# A nanobody against the nucleotidase SurE

A lysine on one of the target's helices stands out at this site, its positive charge ringed by aspartates from the nanobody and its hydrocarbon stem lying against nonpolar side chains. The target is the 5'/3'-nucleotidase SurE from Gammaproteobacteria, possibly a single domain of it. All structures and binding outcomes here are computer predictions, not measurements.

Target sequence: MRILLTNDDGYHAPGLKVLEAIAATISDDVWIVAPADEQSGAGHSLTLSRPIRVRNHGDKRYAVAGTPTDAVMMALAKIMKGTPPDLILSGVNRGANLA

Starting nanobody: QVQLVESGGRLVQTGGSLRLSCAASGDTFSIDVVGWFRQAPGKEREFVAAIVAGVGFAYYADSVAGRFTISRDNAKNTVALQMNSLKPEDTAIYYCAADSDEGLDIDLDYWGQGTQVTVSS

Computed backbone of the complex, before any changes:
Amino acid sequence: MRILLTNDDGYHAPGLKVLEAIAATISDDVWIVAPADEQSGAGHSLTLSRPIRVRNHGDKRYAVAGTPTDAVMMALAKIMKGTPPDLILSGVNRGANLA
Amino acid sequence: QVQLVESGGRLVQTGGSLRLSCAASGDTFSIDVVGWFRQAPGKEREFVAAIVAGVGFAYYADSVAGRFTISRDNAKNTVALQMNSLKPEDTAIYYCAADSDEGLDIDLDYWGQGTQVTVSS
């Protein structure tokens, strides 16, 4: 089973590590694609007015320069092209996204 | 090279519906993302909707969510924008755009000429 992990809080957020540990109990084919840093205030926008860029950290782990939506689009369109995930799990966002 | 041609723009009444089409030709299997944008007179071009060609994942601007639907047809060379519950503020030139297949970046390198949508009150 192929699992994509993402979040709103960014690649380095502690919640993503928790999500990774959970996913590892049910699959050994786990991909992480998340925003490079927390995207408060504009976190769910997709603009495509600028290139969306990505950093490959190895071991199926990627940080995307953009919003959480940019990260999911990059994962589905490029990183996992032809081999889409069976399951997408997203971590819990922090309060600023509720404004 | 990819060439994009929009069609279907016309004059419609407030509350009406319209379906736009974006036809792609050339090296079309390299297209990973197709987006719709619009530009009203005196305003900057704004994002409307996008679709990931391979899996059909779609995303919408808040201003059109629930009213517009982006879809890919069976030919995979045409992307449609179904616009329902049209308002005068939807009046604009609508453009389709597609990314190149270079690396892991998403960059909308290819743009159509645009199709005019006018929504009268």

Residues are numbered sequentially along each chain, not by an antibody scheme. The lysine is the target's Lys78, and nearby lie its helical Met73 and Leu76 and a strand bearing Ile52 and Val54. The nanobody meets this surface mainly through its binding loops, CDR1, CDR2 and CDR3. Each round makes a pair of substitutions in the best design so far and is judged against that design, so neither substitution can take sole credit or blame.

## The CDR3 contact surface and its neighbors

Round 1 changes leucine 104 to glycine and isoleucine 106 to tryptophan, both in CDR3. Leu104 rests against the target's Val54, Lys78 and Ile79. Ile106 nestles among the target's Ile52, Met73, Met74 and Lys78, and its backbone hydrogen-bonds to that of Ile52. The pair is predicted to be severely damaging. No reliable bound arrangement emerges, perhaps because glycine empties one nonpolar niche while tryptophan overfills another.

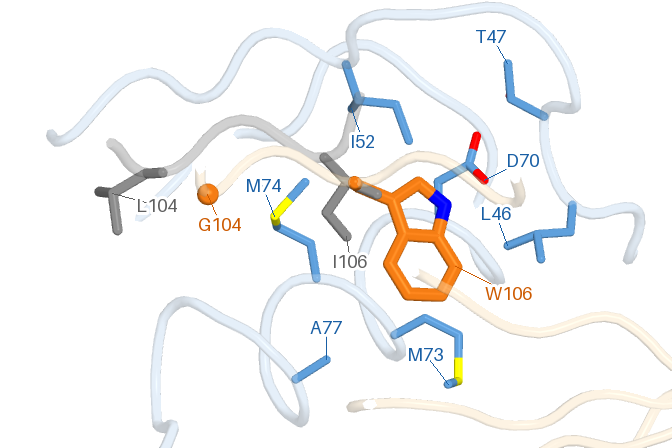
Isoleucine 106 to tryptophan and leucine 104 to glycine near the target's Ile52, Met73 and Met74, with old side chains gray, new ones orange and target residues blue. Only one of the repeated predictions is pictured each time, with dashes for its possible hydrogen bonds; the text goes by what most predictions agree on, which may be fewer bonds.

Round 2 changes phenylalanine 29 to leucine in CDR1 and tyrosine 59 to tryptophan in CDR2. Phe29 only grazes the target's Lys81, while Tyr59 touches the target's Leu46 and Thr69 and hydrogen-bonds to the backbone of His44. Predicted binding is essentially unchanged, and the starting design stays. Leu29 remains peripheral. Trp59 gives up the hydrogen bond but also reaches the target's Val72 and Met73, plausibly an even trade.

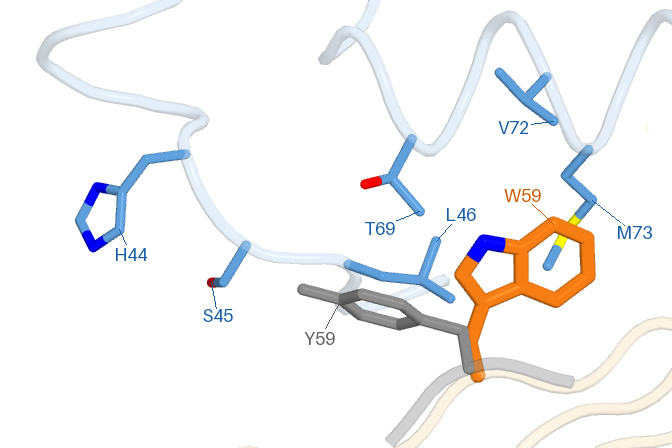
Tyrosine 59 to tryptophan beside the target's His44, Leu46, Thr69, Val72 and Met73.

In round 3, the substitutions are aspartate 32 to tyrosine and leucine 104 to isoleucine. Asp32, in CDR1, forms salt bridges with the target's Lys78 and Lys81, and Leu104 sits by the target's Val54 and Ile79. The variant comes out far behind in the prediction, and the model cannot place it with confidence. Tyrosine cannot replace the negative charge, and isoleucine, which branches closer to the backbone, may fit the leucine's niche poorly.

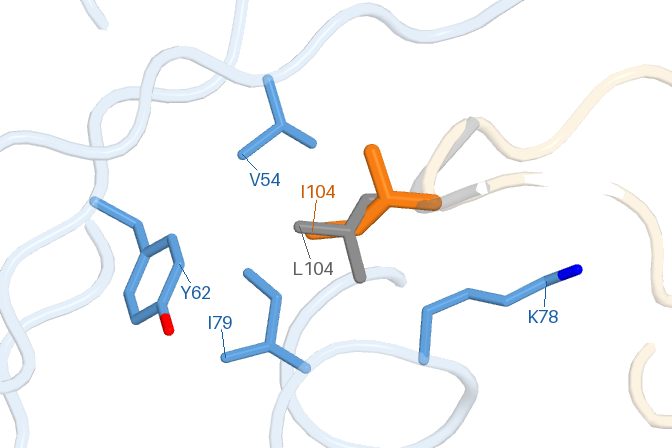
Leucine 104 to isoleucine among the target's Val54, Tyr62, Lys78 and Ile79.

Round 4 changes aspartate 99 to isoleucine and isoleucine 106 to leucine. Asp99, in CDR3, pairs with the target's Lys78, while Ile106 lies between the target's strand and helix. Together the substitutions are predicted to diminish binding sharply, leaving no dependable complex to inspect. The missing charge, the altered branching or both could be responsible.

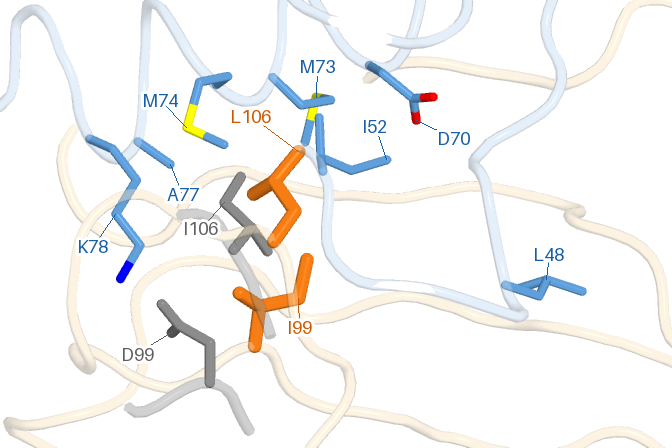
Isoleucine 106 to leucine and aspartate 99 to isoleucine near the target's Ile52, Met73, Met74 and Lys78.

Round 5 brings alanine 50 to phenylalanine in CDR2 and isoleucine 106 to tyrosine. Ala50 lightly brushes the target's Leu46, Leu48 and Met73, and Ile106 also meets that methionine. This design comes out behind in the prediction. Phe50 reaches the target's Thr69 and Met73, and Tyr106 keeps the backbone bond but loses touch with Lys78. The nanobody shifts, breaking the Tyr59 hydrogen bond and a salt bridge from its Asp105 to the target's Arg53, which suggests that the new rings need more room than the site offers.

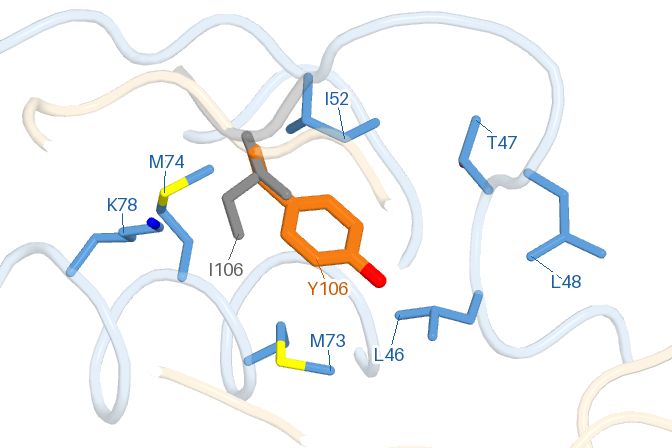
Isoleucine 106 to tyrosine near the target's Ile52, Met73, Met74 and Lys78.

Round 6 changes aspartate 99 to glutamate and leucine 104 to valine, both residues that touch the target's Lys78. The pair is predicted to be highly damaging, and no convincing binding mode is found. Charge and nonpolar character are both preserved, so side-chain length and shape probably matter at one or both positions.

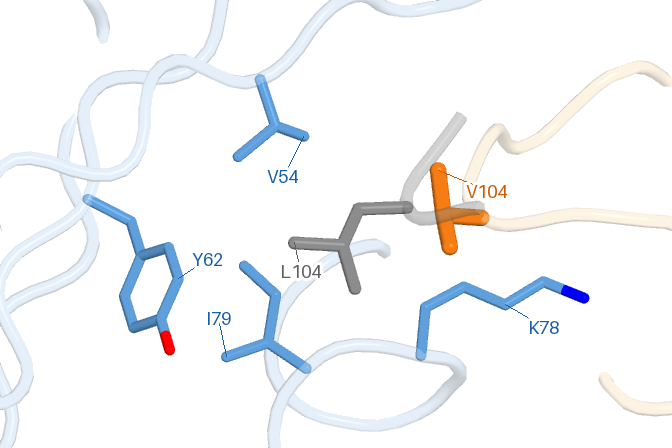
Leucine 104 to valine beside the target's Val54, Tyr62, Lys78 and Ile79.

## CDR2 and the helix face

Round 7 makes valine 55 to glutamine in CDR2 and glutamate 102 to tyrosine in CDR3. Val55 lies against the target's Leu76 and Pro84, whereas Glu102 hardly reaches Lys78. The change is predicted to diminish binding. Gln55 hydrogen-bonds to the backbone of Leu76 but leaves Pro84, and Tyr102 finds no lasting partner. The nanobody's Phe57 also loses the target's Val72, so the new bond may not repay the lost nonpolar contact.

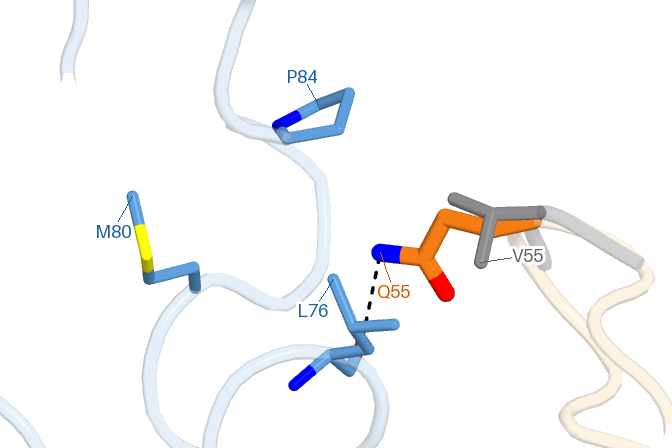
Valine 55 to glutamine near the target's Leu76, Met80 and Pro84.

Round 8 changes phenylalanine 57 to tryptophan and aspartate 101 to serine. Phe57, in CDR2, covers the target's Val72 and Leu76, and Asp101, in CDR3, forms salt bridges with its Lys78 and Lys81. The variant comes out ahead in the prediction and becomes the best design so far. Trp57 extends to the target's Thr69 and Met73, while Ser101 hydrogen-bonds to Lys78 through its backbone. A broader ring probably suits this nonpolar helix face, and the salt bridges from position 101 appear dispensable, as does the Asp105 bridge, which also disappears.

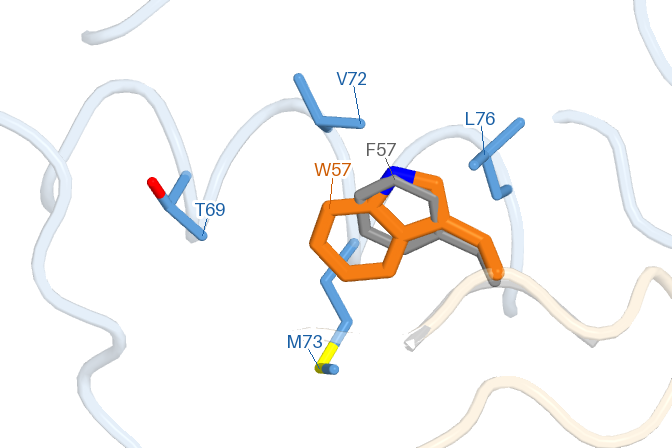
Phenylalanine 57 to tryptophan against the target's Thr69, Val72, Met73 and Leu76.

In round 9, the substitutions are aspartate 99 to serine and leucine 108 to asparagine, both in CDR3. Asp99 pairs with the target's Lys78, and Leu108 touches its Leu48. Predicted binding diminishes steeply, with no trustworthy placement of the nanobody. Isoleucine, glutamate and serine at position 99 have all accompanied large losses, suggesting a need for a short acidic side chain, although the polar Asn108 may contribute here.

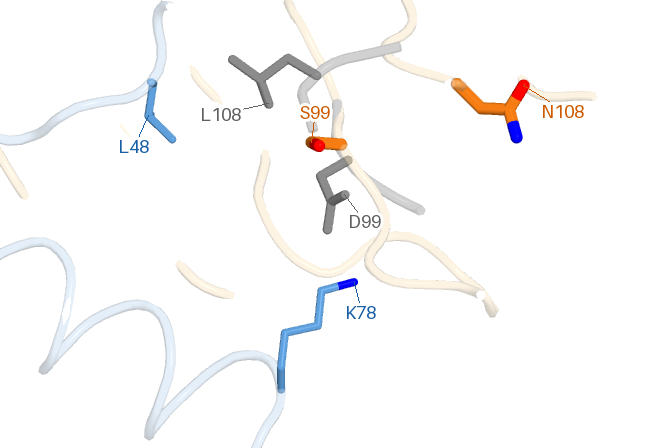
Aspartate 99 to serine and leucine 108 to asparagine, laid onto the earlier design's pose near the target's Leu48 and Lys78.

Round 10 changes tryptophan 57 to methionine and isoleucine 106 to valine. Trp57 spans the target's helix from Thr69 to Leu76, and Ile106 reaches from that helix to the target's Ile52. The pair is predicted to be damaging. Met57 retains only Leu76, and Val106 keeps its backbone bond to Ile52 but no longer nestles against it. Both smaller side chains seem to leave nonpolar surface uncovered.

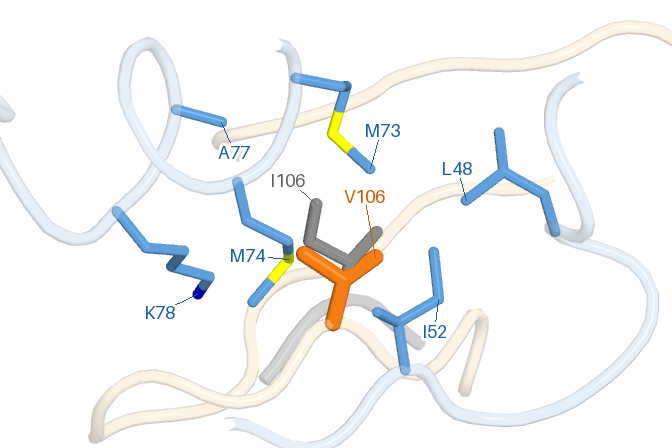
Isoleucine 106 to valine near the target's Ile52, Met73, Met74 and Lys78.

Round 11 makes tyrosine 59 to threonine and leucine 108 to phenylalanine. Tyr59 now lies along the target's His44, Ser45, Leu46 and Thr69, with its hydrogen bond to His44, while Leu108 touches the target's Leu48. These substitutions are predicted to boost binding, and both are carried forward. Thr59 keeps only Thr69, Phe108 still meets Leu48, and the nanobody's Ile106 eases away from the target's Ile52. The contacts do not explain the gain, but the tyrosine's hydrogen bond is evidently not required.

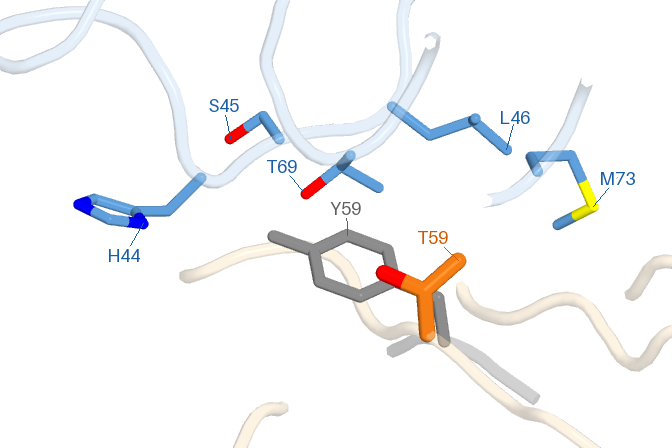
Tyrosine 59 to threonine beside the target's His44, Ser45, Leu46 and Thr69.

## The strand edge and the rim of the site

Round 12 changes alanine 50 to isoleucine and aspartate 105 to valine. Ala50 just skims the target's Leu46 and Met73, and Asp105, in CDR3, now uses its backbone to hydrogen-bond to the target's Lys78. The combination is predicted to be advantageous and becomes the best design so far. Ile50 settles onto Met73, and Val105 keeps the backbone bond. Ile106 engages the target's Ile52 by both backbone and side chain, and the nanobody's Asp107 meets the target's Pro51, though Thr59 and Phe108 lose their contacts. Isoleucine may fill space without the crowding suspected for phenylalanine, and valine may favor an extended backbone beside the strand.

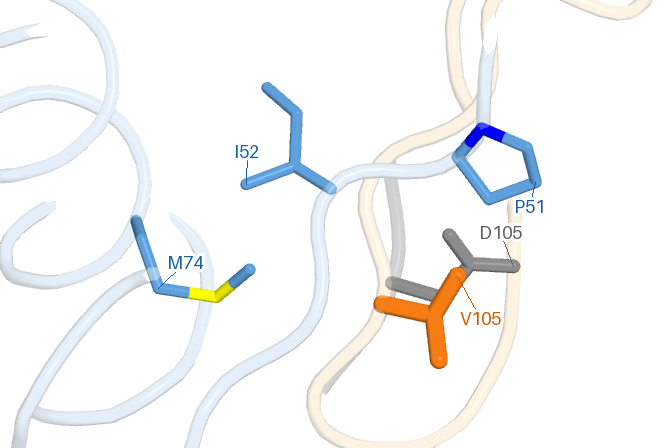
Aspartate 105 to valine near the target's Pro51, Ile52 and Met74.

Round 13 brings alanine 53 to leucine in CDR2 and aspartate 107 to asparagine in CDR3. Ala53 has no persistent contact, and Asp107 leans on the target's Pro51. The pair is predicted to be tolerated without gain and is not kept. Leu53 stays clear of the target and Asn107 still meets Pro51, so charge seems unimportant at 107. The backbone bond from Val105 lapses with no apparent net cost.

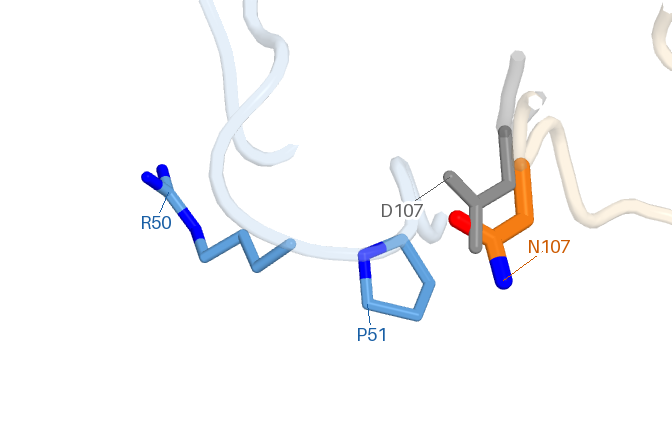
Aspartate 107 to asparagine beside the target's Arg50 and Pro51.

Round 14 changes phenylalanine 29 to aspartate and serine 100 to alanine. Phe29 now makes no regular contact, and Ser100, in CDR3, only brushes the target's Lys78. The variant comes out level in the prediction and is set aside. Neither new residue engages the target steadily, as fits positions on the margin of the interface.

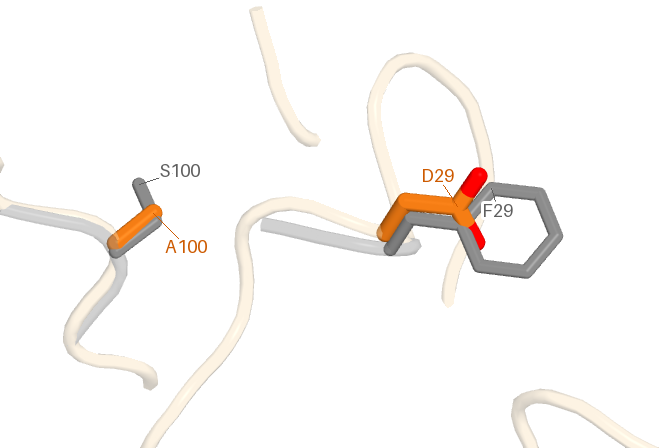
Serine 100 to alanine and phenylalanine 29 to aspartate, with no target residue close enough to be drawn.

In round 15, the substitutions are serine 101 to aspartate and valine 105 to leucine. Both existing residues hydrogen-bond to the target's Lys78 through their backbones. This pair is predicted to diminish binding. Leu105 keeps its bond, but Asp101 scarcely reaches the lysine and does not recover its original salt bridges. Ile106 also loses its hold on the target's Ile52, hinting that these positions help set the loop's shape.

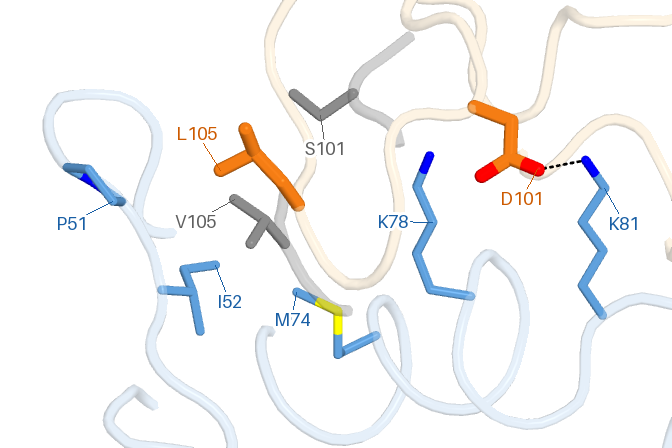
Valine 105 to leucine and serine 101 to aspartate near the target's Pro51, Ile52, Lys78 and Lys81.

Round 16 makes glycine 103 to alanine and aspartate 107 to glycine, both in CDR3. Gly103 has a glancing contact with the target's Lys78, and Asp107 rests on its Pro51. The design comes out behind in the prediction. Ala103 adds no contact, Gly107 largely lets go of Pro51, and Val105 loses its backbone bond. Since asparagine was tolerated at 107, the cost may lie in removing that side chain, or in restricting the backbone at 103.

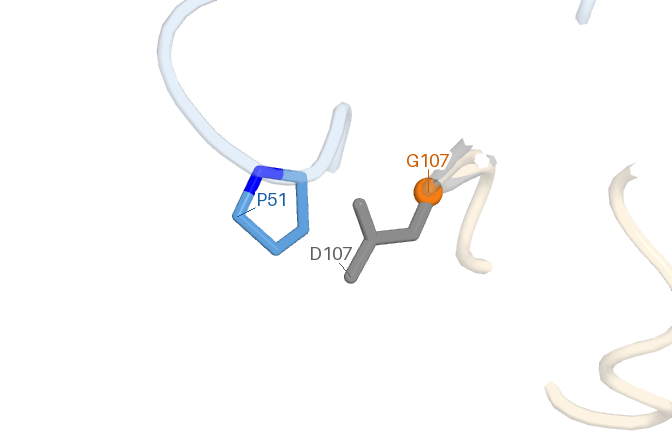
Aspartate 107 to glycine next to the target's Pro51.

Round 17 changes aspartate 32 to glycine and phenylalanine 108 to arginine. Asp32 bridges the target's Lys78 and Lys81, while Phe108 now only skirts its Met73. A large loss of binding is predicted. Gly32 makes no steady contact, and Arg108 hydrogen-bonds to the backbone of the target's Thr47. As in round 3, the lost salt bridges are a likely cause, though a charge at 108 may also suit its largely nonpolar surroundings poorly.

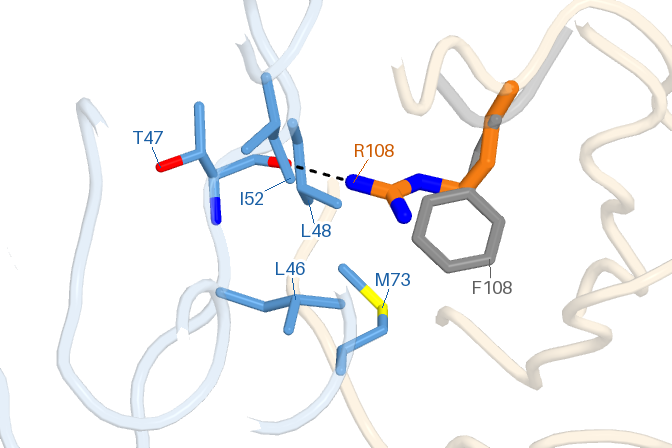
Phenylalanine 108 to arginine near the target's Thr47, Leu48, Ile52 and Met73.

Round 18 makes valine 33 to phenylalanine in CDR1 and isoleucine 106 to valine. Both existing residues touch the target's Met73, and Ile106 also holds its Ile52, Met74 and Lys78. The variant falls far behind in the prediction. Phe33 spreads onto the target's Ala77 and Lys78, but Val106 retains only Met74 and loses the backbone bond. The ring may be pushing CDR3 out of place, compounding valine's shorter reach.

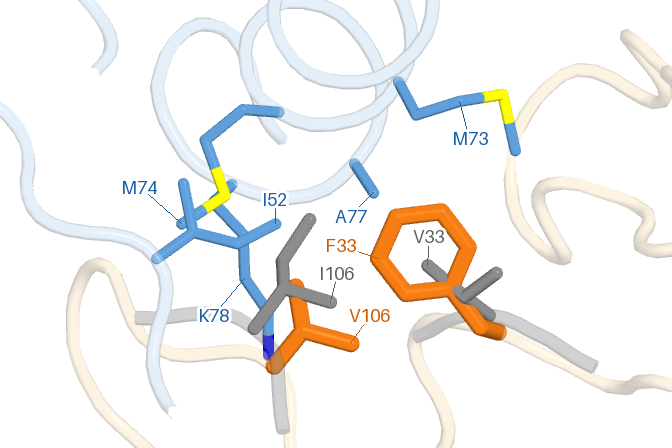
Isoleucine 106 to valine and valine 33 to phenylalanine near the target's Ile52, Met73, Ala77 and Lys78.

## What the target asks of a binder

The best design overall comes from round 12, and differs from the start by Ile50, Trp57, Thr59, Ser101, Val105 and Phe108. It comes out far ahead of the starting nanobody in the prediction, with a confidently modelled interface.

Final nanobody: QVQLVESGGRLVQTGGSLRLSCAASGDTFSIDVVGWFRQAPGKEREFVAIIVAGVGWATYADSVAGRFTISRDNAKNTVALQMNSLKPEDTAIYYCAADSSEGLVIDFDYWGQGTQVTVSS

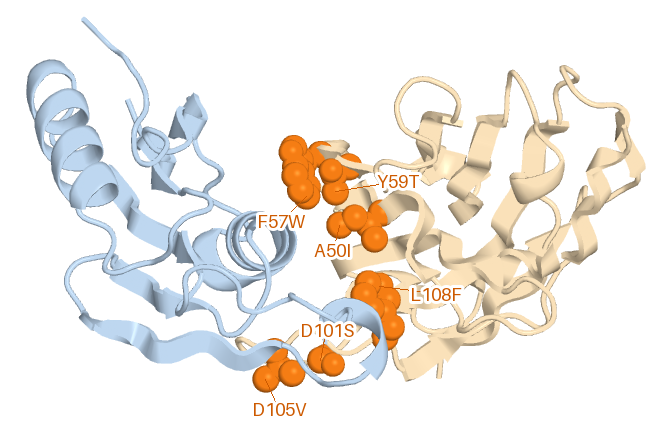
The whole final complex, with the target pale blue, the nanobody pale orange and side chains that differ from the start as orange spheres.

Although every substitution is tested with a partner, consistent preferences emerge. Around the target's Lys78, the predictions favor aspartates at nanobody positions 32 and 99, with Asp32 also reaching the target's Lys81. More negative charge is not automatically better, since the favored design has Ser101 and Val105 binding Lys78 through their backbones.

Between the target's strand and helix, the predictions favor nonpolar side chains of particular shape: leucine at nanobody position 104, against the target's Val54, Tyr62 and Ile79, and isoleucine at 106, against its Ile52, Met73 and Met74, with a backbone bond to the strand. Along the helix from the target's Val72 to Ala77, they favor the nanobody's broad Trp57 alongside the compact Val33, Ile50, Val52 and Val55. Position 107 accepts aspartate or asparagine against the target's Pro51, and positions 29, 53 and 100 appear permissive.

The predictions argue against replacing the nanobody's Asp32 or Asp99, and against even conservative changes at 104 and 106. They also disfavor designs with aromatic rings at 33, 50 or 106, or with polar side chains at 55 or 108.